# Reshaping a minibinder against an Rpn family nuclease

The target was an Rpn family recombination-promoting nuclease, or putative transposase, from Lachnospiraceae incertae sedis.

Its sequence, possibly a single domain: MEEYILSNEFQKLTIKDSFMFAAVMSDEEQCRKLLEIALDMKILSVRVITEKTFSYHPDYHGVRLDVFAVENDTQRHFNVEMQVERPKSLPRRTRYYHSQMDMDLLAAGADYNLLPNTYVIFICDFAIFHSGPRLYRYTFHNRCDEDGRVLDDGHITILLSVTVQPAELLPAKIHLKSPSAMGFLHS

The starting 63-residue minibinder: MPLTREEREEEAAARRIAEILAKLRAARSLTELFDTHRELVEAYDEYLERTGRPIDIVARLRR

Here is the predicted structure of the unmutated complex.
Amino acid sequence: MEEYILSNEFQKLTIKDSFMFAAVMSDEEQCRKLLEIALDMKILSVRVITEKTFSYHPDYHGVRLDVFAVENDTQRHFNVEMQVERPKSLPRRTRYYHSQMDMDLLAAGADYNLLPNTYVIFICDFAIFHSGPRLYRYTFHNRCDEDGRVLDDGHITILLSVTVQPAELLPAKIHLKSPSAMGFLHS
Amino acid sequence: MPLTREEREEEAAARRIAEILAKLRAARSLTELFDTHRELVEAYDEYLERTGRPIDIVARLRR
Repeated sequence: MEEYILSNEFQKLTIKDSFMFAAVMSDEEQCRKLLEIALDMKILSVRVITEKTFSYHPDYHGVRLDVFAVENDTQRHFNVEMQVERPKSLPRRTRYYHSQMDMDLLAAGADYNLLPNTYVIFICDFAIFHSGPRLYRYTFHNRCDEDGRVLDDGHITILLSVTVQPAELLPAKIHLKSPSAMGFLHS
Repeated sequence: MPLTREEREEEAAARRIAEILAKLRAARSLTELFDTHRELVEAYDEYLERTGRPIDIVARLRR
């Protein structure tokens, strides 16, 4: 066997990265900090909602890798997962996670105005798309095909690639997102 | 009672993990977070290989 421990250890480290991420993110301050940095949003505090006790272990039996958090003041709902291998169906997994959050809330009655904004965030150790520009962050909303307006349905999907230099390392003019300061944005 | 060699090595590995967790708590950028996270995984793998026992990372983060 020419493939030796290093090759298997790289694959195990990849799986262990996801497991360690979920364990660390169960700490509410670490979760808050990651979300604030990764999303470029102000987040005062979150609670991490878990139905099971997380434990870091090399064996992955029955361990959930996504972290579910709710922001205490705004009630924004976040589902965060580190992805170290490109799954075949990542877009459909984001749809599934949004659906899980929505279904938990439907039992509260018929008032759809009570549905909170839900964020599904994948942090990936690979380029998100094989073609086009390699972006650090892709943000998806339901958008009208005809006029480009966003449907304010509260579903936000964010795919981040840690293989790409964040925009924060580019010149400041490119990173400025204040509408009043710039008047326009270059992308 | 003085620590055995194995006990000293285990304590040193645990101290390394505690130092990395302190770096993780202090991180202020995504780059720092992920660099430190990878360091944590490496240190944890070395610790687990040496000791054969998992540790509770969450409990250590609270310290």

The target's site combined hydrophobic helix residues, including M20, F21, V24 and L34, with strand residues M82 and I123 and charged groups such as K16 and D17. The binder laid its second helix against this surface, supported by its first and third.

All structures and binding effects here were model predictions, and experiments might show otherwise. Each round applied substitutions to the incumbent, the best design so far.

## Round 1: A13L, L24I, F34V

In the binder's first helix, A13 made no lasting contact, while L24 touched target V24 and K33. Second-helix F34 lay against target M82, I123 and V162. Predicted binding hardly changed, so the incumbent stayed. I24 lost target V24 and V34 lost I123, but binder L30 reached I123, perhaps compensating.

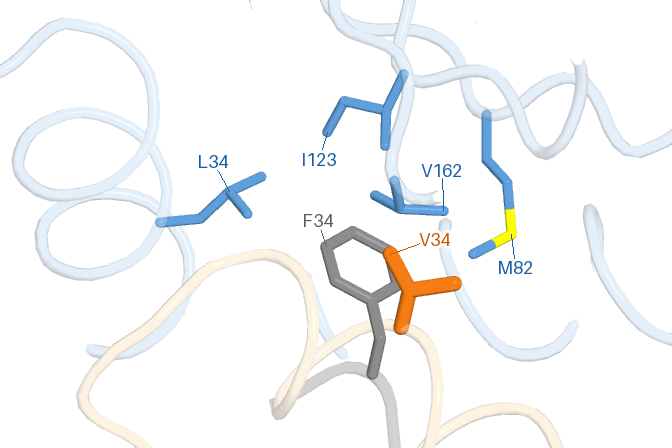
F34V, with the old side chain gray, the new one orange, and target L34, M82, I123 and V162 blue. Only one of the repeated predictions is pictured each time, with dashes for its possible hydrogen bonds; the text follows the consensus of the predictions, so the two can differ.

## Round 2: H37A, D45V, I57L

Binder H37 touched target M20 and F21 and hydrogen-bonded to the D17 backbone. D45 formed a salt bridge with target K16, and third-helix I57 met M20. The variant was a far poorer predicted binder. It could not be placed reliably, though lost bulk and charge pairing were plausible causes.

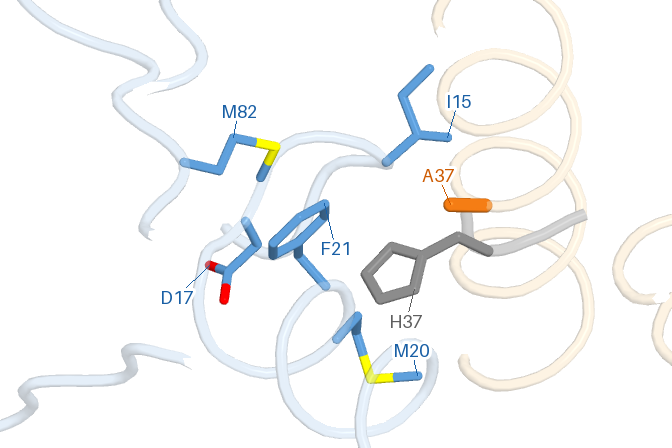
H37A beside target D17, M20 and F21.

## Round 3: L24G, R28Q, L30Y

Binder L24 rested on target V24, loop residue R28 grazed target I37, and L30 met that isoleucine and Y136. A far poorer predicted binder resulted, with no dependable placement. Glycine may have loosened the first helix, or tyrosine may have crowded the interface.

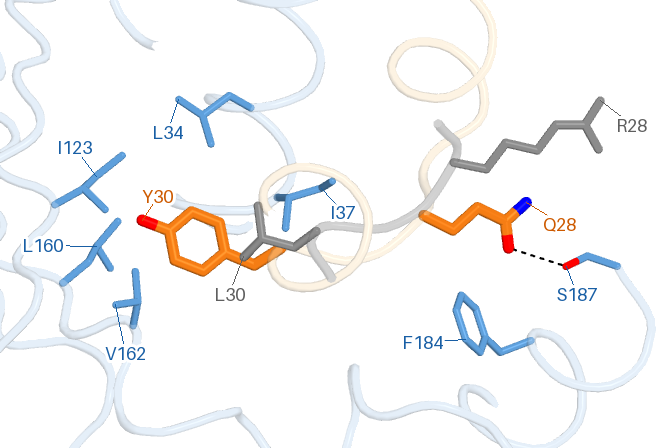
L30Y and R28Q near target L34, I37 and I123.

## Round 4: L24N, R28G, L33Q

Binder L24 and R28, next to target V24 and I37 respectively, changed along with L33, which leaned on target L34. This was a poorer predicted binder. It shifted position, with Q33 still on target L34 and N24 only brushing the surface. Polar amides probably suited these hydrophobic partners less than leucines had.

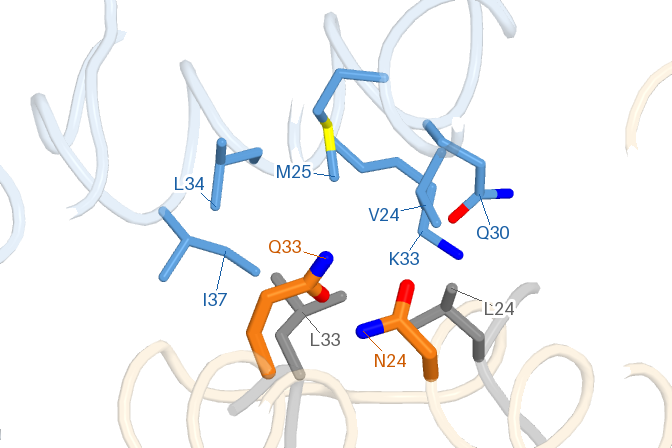
L33Q and L24N with target V24, Q30, K33 and L34.

## Round 5: L40I, V41I, L61M

Binder L40 and V41 both touched target M20, with V41 also reaching D17, while L61 met target V24, D27 and Q30. The design came out a poorer predicted binder. Its placement was uncertain, leaving no contacts to explain why such conservative substitutions hurt.

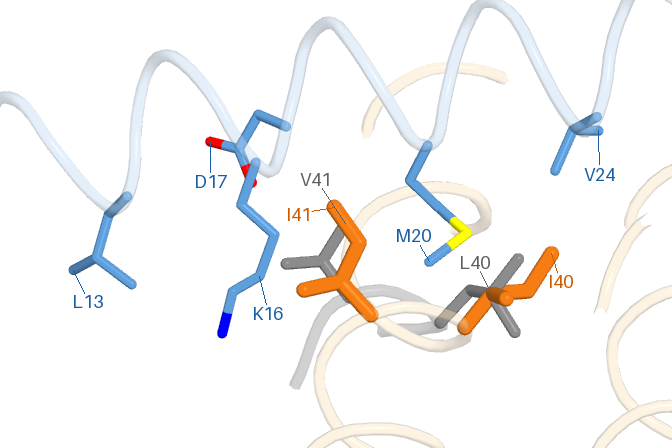
V41I and L40I near target K16, D17 and M20.

## Round 6: A26Q, F34N, Y44E

Binder A26 skimmed target K33, F34 covered the patch around M82, and Y44 lay against target M20 and Y56. The substitutions produced a far poorer predicted binder. No trustworthy arrangement emerged, possibly because replacing both aromatic rings with polar groups removed too much hydrophobic surface.

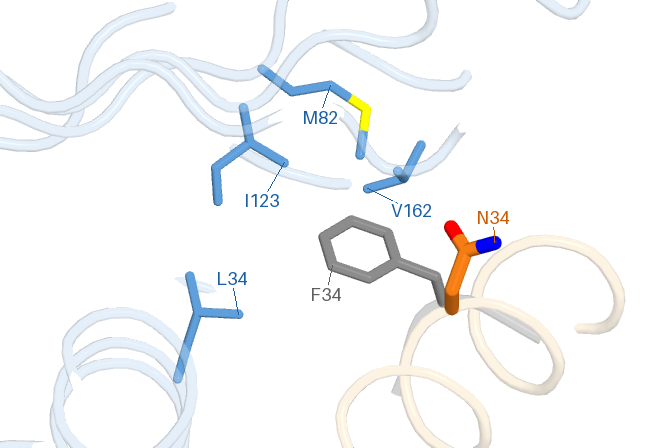
F34N, laid onto the earlier design's pose, with target M82, I123 and V162.

## Round 7: L33I, H37I, R38K

Along the binder's second helix, L33 touched target L34, H37 met D17, M20 and F21, and R38 had no steady partner. This was a far better predicted binder and became the incumbent.

Binder I37 gave up histidine's hydrogen bond and nestled against target D17, M20 and V24, while I33 made only light contact. K38 touched target Q11, hydrogen-bonded to the K12 backbone and formed a salt bridge with D17. Both the greasier packing and the charge pairing could have helped, but neither was tested alone.

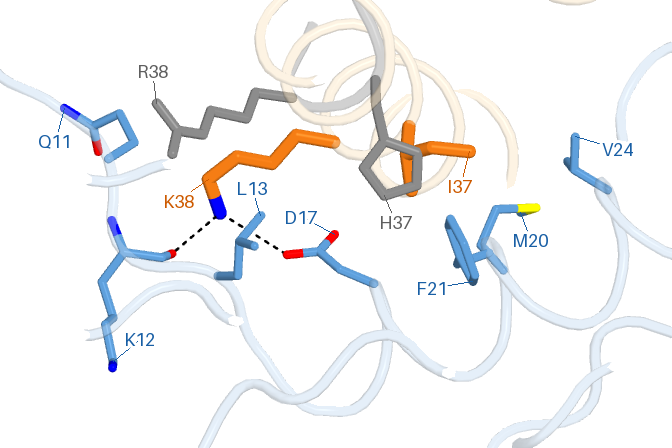
H37I and R38K with target Q11, K12, D17, M20 and V24.

## Round 8: F34V, E46D

Binder F34 now touched target L13, F21, M82, I123 and V162, whereas E46 had no lasting contact. The pair gave a better predicted binder, and both were kept.

V34 met target M82, D125 and V162. Binder I37 reached M82, and K38 switched its salt bridge from target D17 to D125, while D46 stayed unengaged. The smaller valine may have let its neighbors settle. Since F34V had also appeared in the neutral first round, any benefit probably depended on the residues around it.

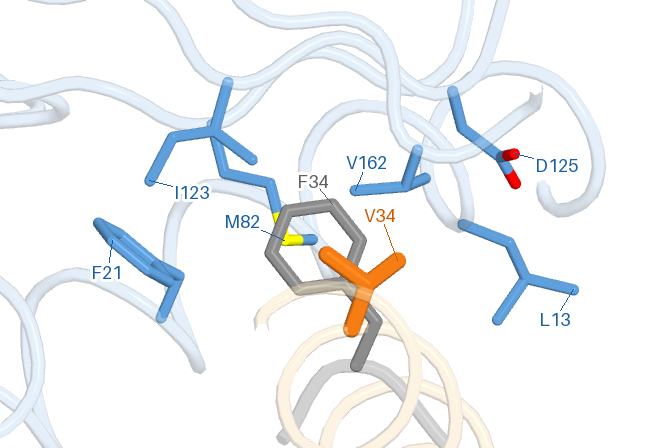
F34V among target F21, M82, I123, D125 and V162.

## Round 9: R25K, S29G

Binder R25 hydrogen-bonded through its backbone to target K33, and loop residue S29 grazed target I37. The variant was neither a better nor a poorer predicted binder, and the incumbent stood. Both contacts persisted, suggesting that these side chains mattered little to them.

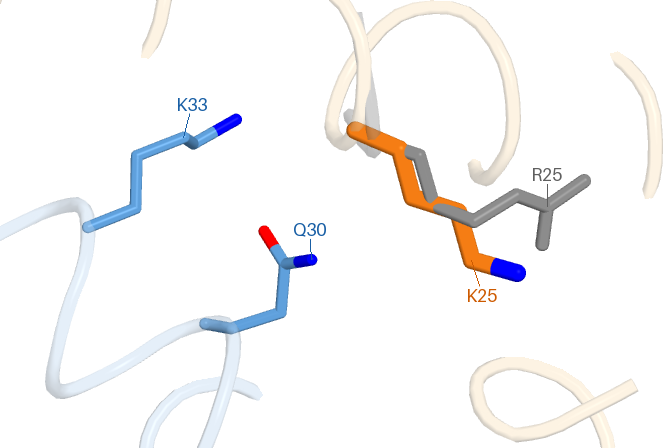
R25K beside target Q30 and K33.

## Round 10: V41A, D45E

Binder V41 touched target K16, D17 and M20, and D45 paired with K16. Predicted binding stayed about level, so neither substitution was kept. Alanine still reached K16 and M20, and glutamate preserved the salt bridge, which apparently sufficed.

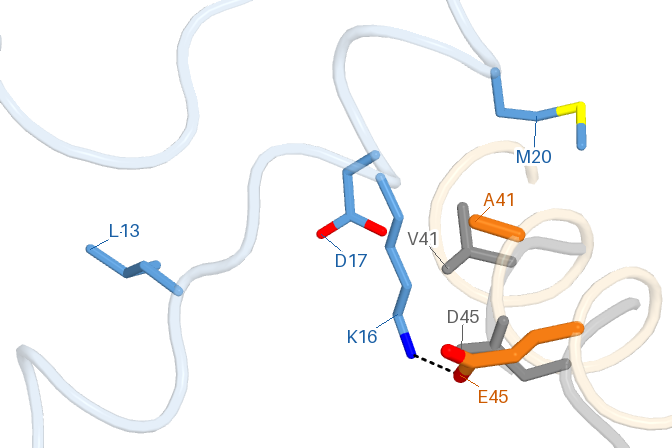
V41A and D45E with target K16, D17 and M20.

## Round 11: L24V, L30S, I37V

Binder L24 touched target V24, and L30 now sat in a pocket of target I37, A38, I123, Y136 and L160. The binder's own I37 spanned target M20, F21, V24 and M82. Shortening all three made a poorer predicted binder. Serine hydrogen-bonded to Y136 but lost the pocket packing, and both valines made less contact. That bond probably could not repay the lost hydrophobic burial.

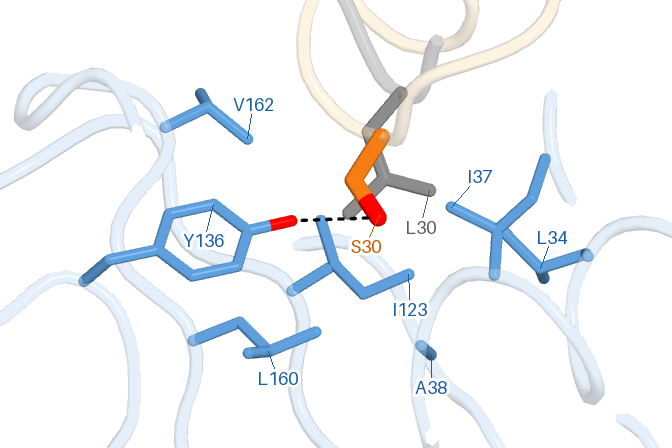
L30S among target I37, A38, I123, Y136 and L160.

## Round 12: L30V, L40Y

Binder L30 occupied that same pocket, and L40 rested on target M20. The result was a poorer predicted binder. The binder moved, with V30 losing target I37, Y136 and L160, and Y40 adding target V24. An underfilled pocket or the bulky tyrosine could have caused the shift.

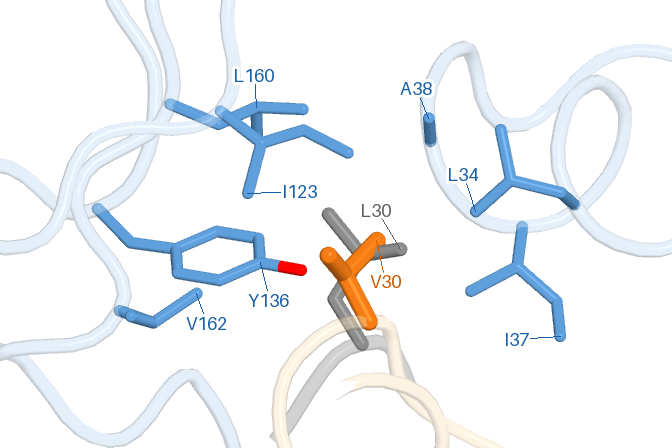
L30V with target L34, A38, I123 and Y136.

## Round 13: L24I, R25K, V58L

Binder L24 touched target V24, and its backbone, like that of R25, bonded to K33. Third-helix V58 only skimmed target A23, S26 and D27. A better predicted binder emerged and took over as incumbent.

The first-helix contacts held, L58 settled against target S26 and D27, and binder Y44 gained a hydrogen bond to the target's Y56 backbone. Leucine's longer reach was a plausible explanation, although no variant isolated it.

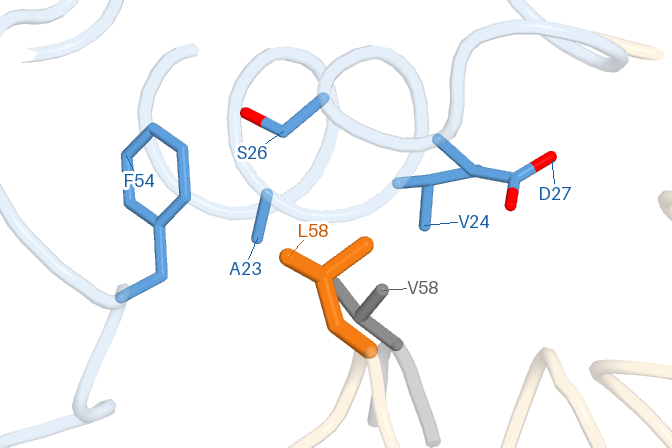
V58L beside target A23, S26 and D27.

## Round 14: I37Q, L40F, L48F

Binder I37 covered target M20, F21, V24 and M82, while L40 met M20 and L48 met P58. This design was a poorer predicted binder. Q37 lost M20 and M82, F40 kept M20, and F48 moved to target H57. A polar amide in the hydrophobic center may have been costly, as may the added rings.

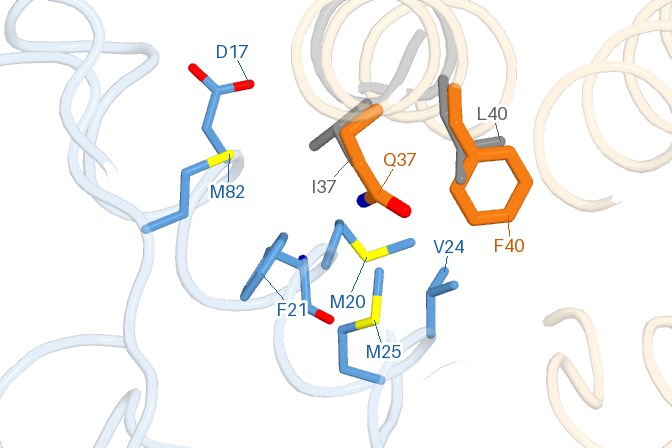
I37Q and L40F with target M20, F21, V24 and M82.

## Round 15: L40F, I57T, L58Q

Binder L40 and I57 shared target M20, and L58 lay against S26 and D27. Together the substitutions yielded a poorer predicted binder. F40 added target V24, and T57 left M20 for V24. Q58 hydrogen-bonded to the S26 backbone but lost D27, and binder Y44 lost its bond to Y56. The more polar third helix perhaps covered the site less well.

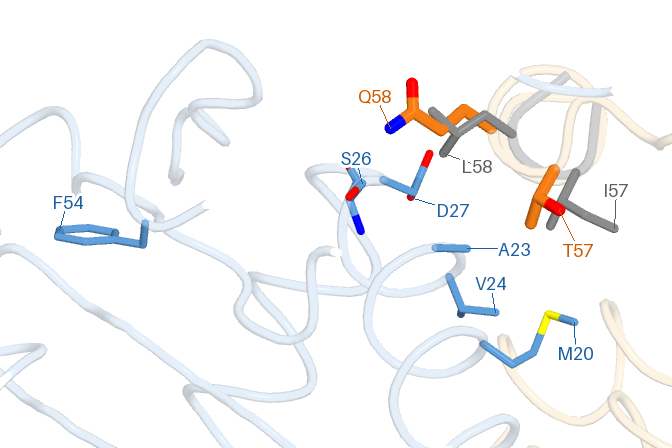
L58Q and I57T near target M20, V24, S26 and D27.

## Round 16: K25E, L40M, Y44F

Binder K25 bonded through its backbone to target K33, L40 touched M20, and Y44 met M20 and Y56, hydrogen-bonding to the latter's backbone. The outcome was a poorer predicted binder. E25 kept its backbone bond and M40 added target V24, but F44 retained only M20. Removing the tyrosine hydroxyl may have released the Y56 loop, though the other substitutions could have contributed.

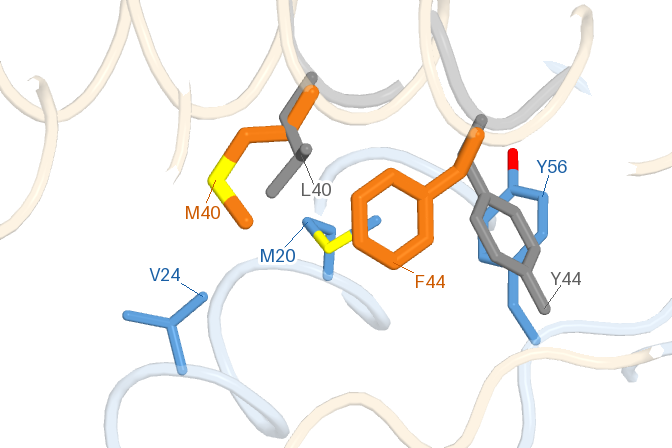
Y44F and L40M with target M20, V24 and Y56.

## The design carrying L24I, R25K, L33I, F34V, H37I, R38K, E46D and V58L

The best design came from round 13 and included the substitutions from rounds 7 and 8. It was a far better predicted binder than the start, with a confidently modelled interface.

Its sequence: MPLTREEREEEAAARRIAEILAKIKAARSLTEIVDTIKELVEAYDDYLERTGRPIDILARLRR

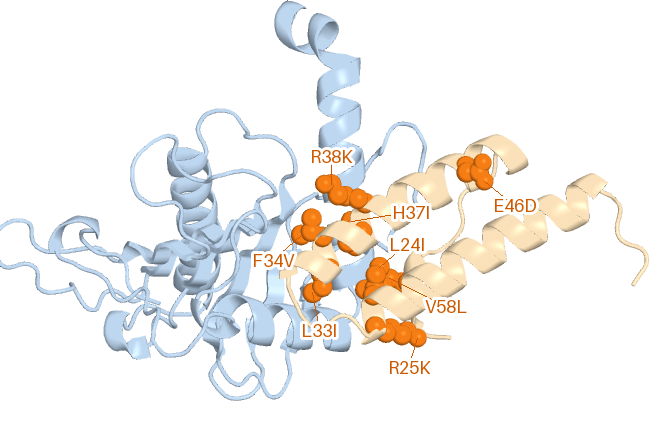
The final complex, with the target pale blue, the binder pale orange, and side chains differing from the start as orange spheres.

## What this target wanted

The predictions favored a hydrophobic face on the binder's second helix: leucine at 30 in the pocket by target I123 and Y136, compact valine at 34 by M82, and isoleucine at 37 over M20 and F21. Leucine remained the choice at binder position 40, although its replacements always came with other substitutions, and position 41 tolerated valine or alanine.

Around that face, they favored lysine at binder position 38 near target D125, an acidic side chain at 45 facing K16, and tyrosine at 44 reaching the Y56 backbone. Aliphatic side chains at binder positions 24, 57, 58 and 61 extended the contact, while backbone groups at 24, 25 and 27 held target K33.

The combinations to avoid, by these predictions, put polar residues on the hydrophobic face, shrank binder positions 30 or 37, or placed aromatic rings at 30 or 40. Designs that traded a well-packed leucine for a new hydrogen bond were poorer predicted binders.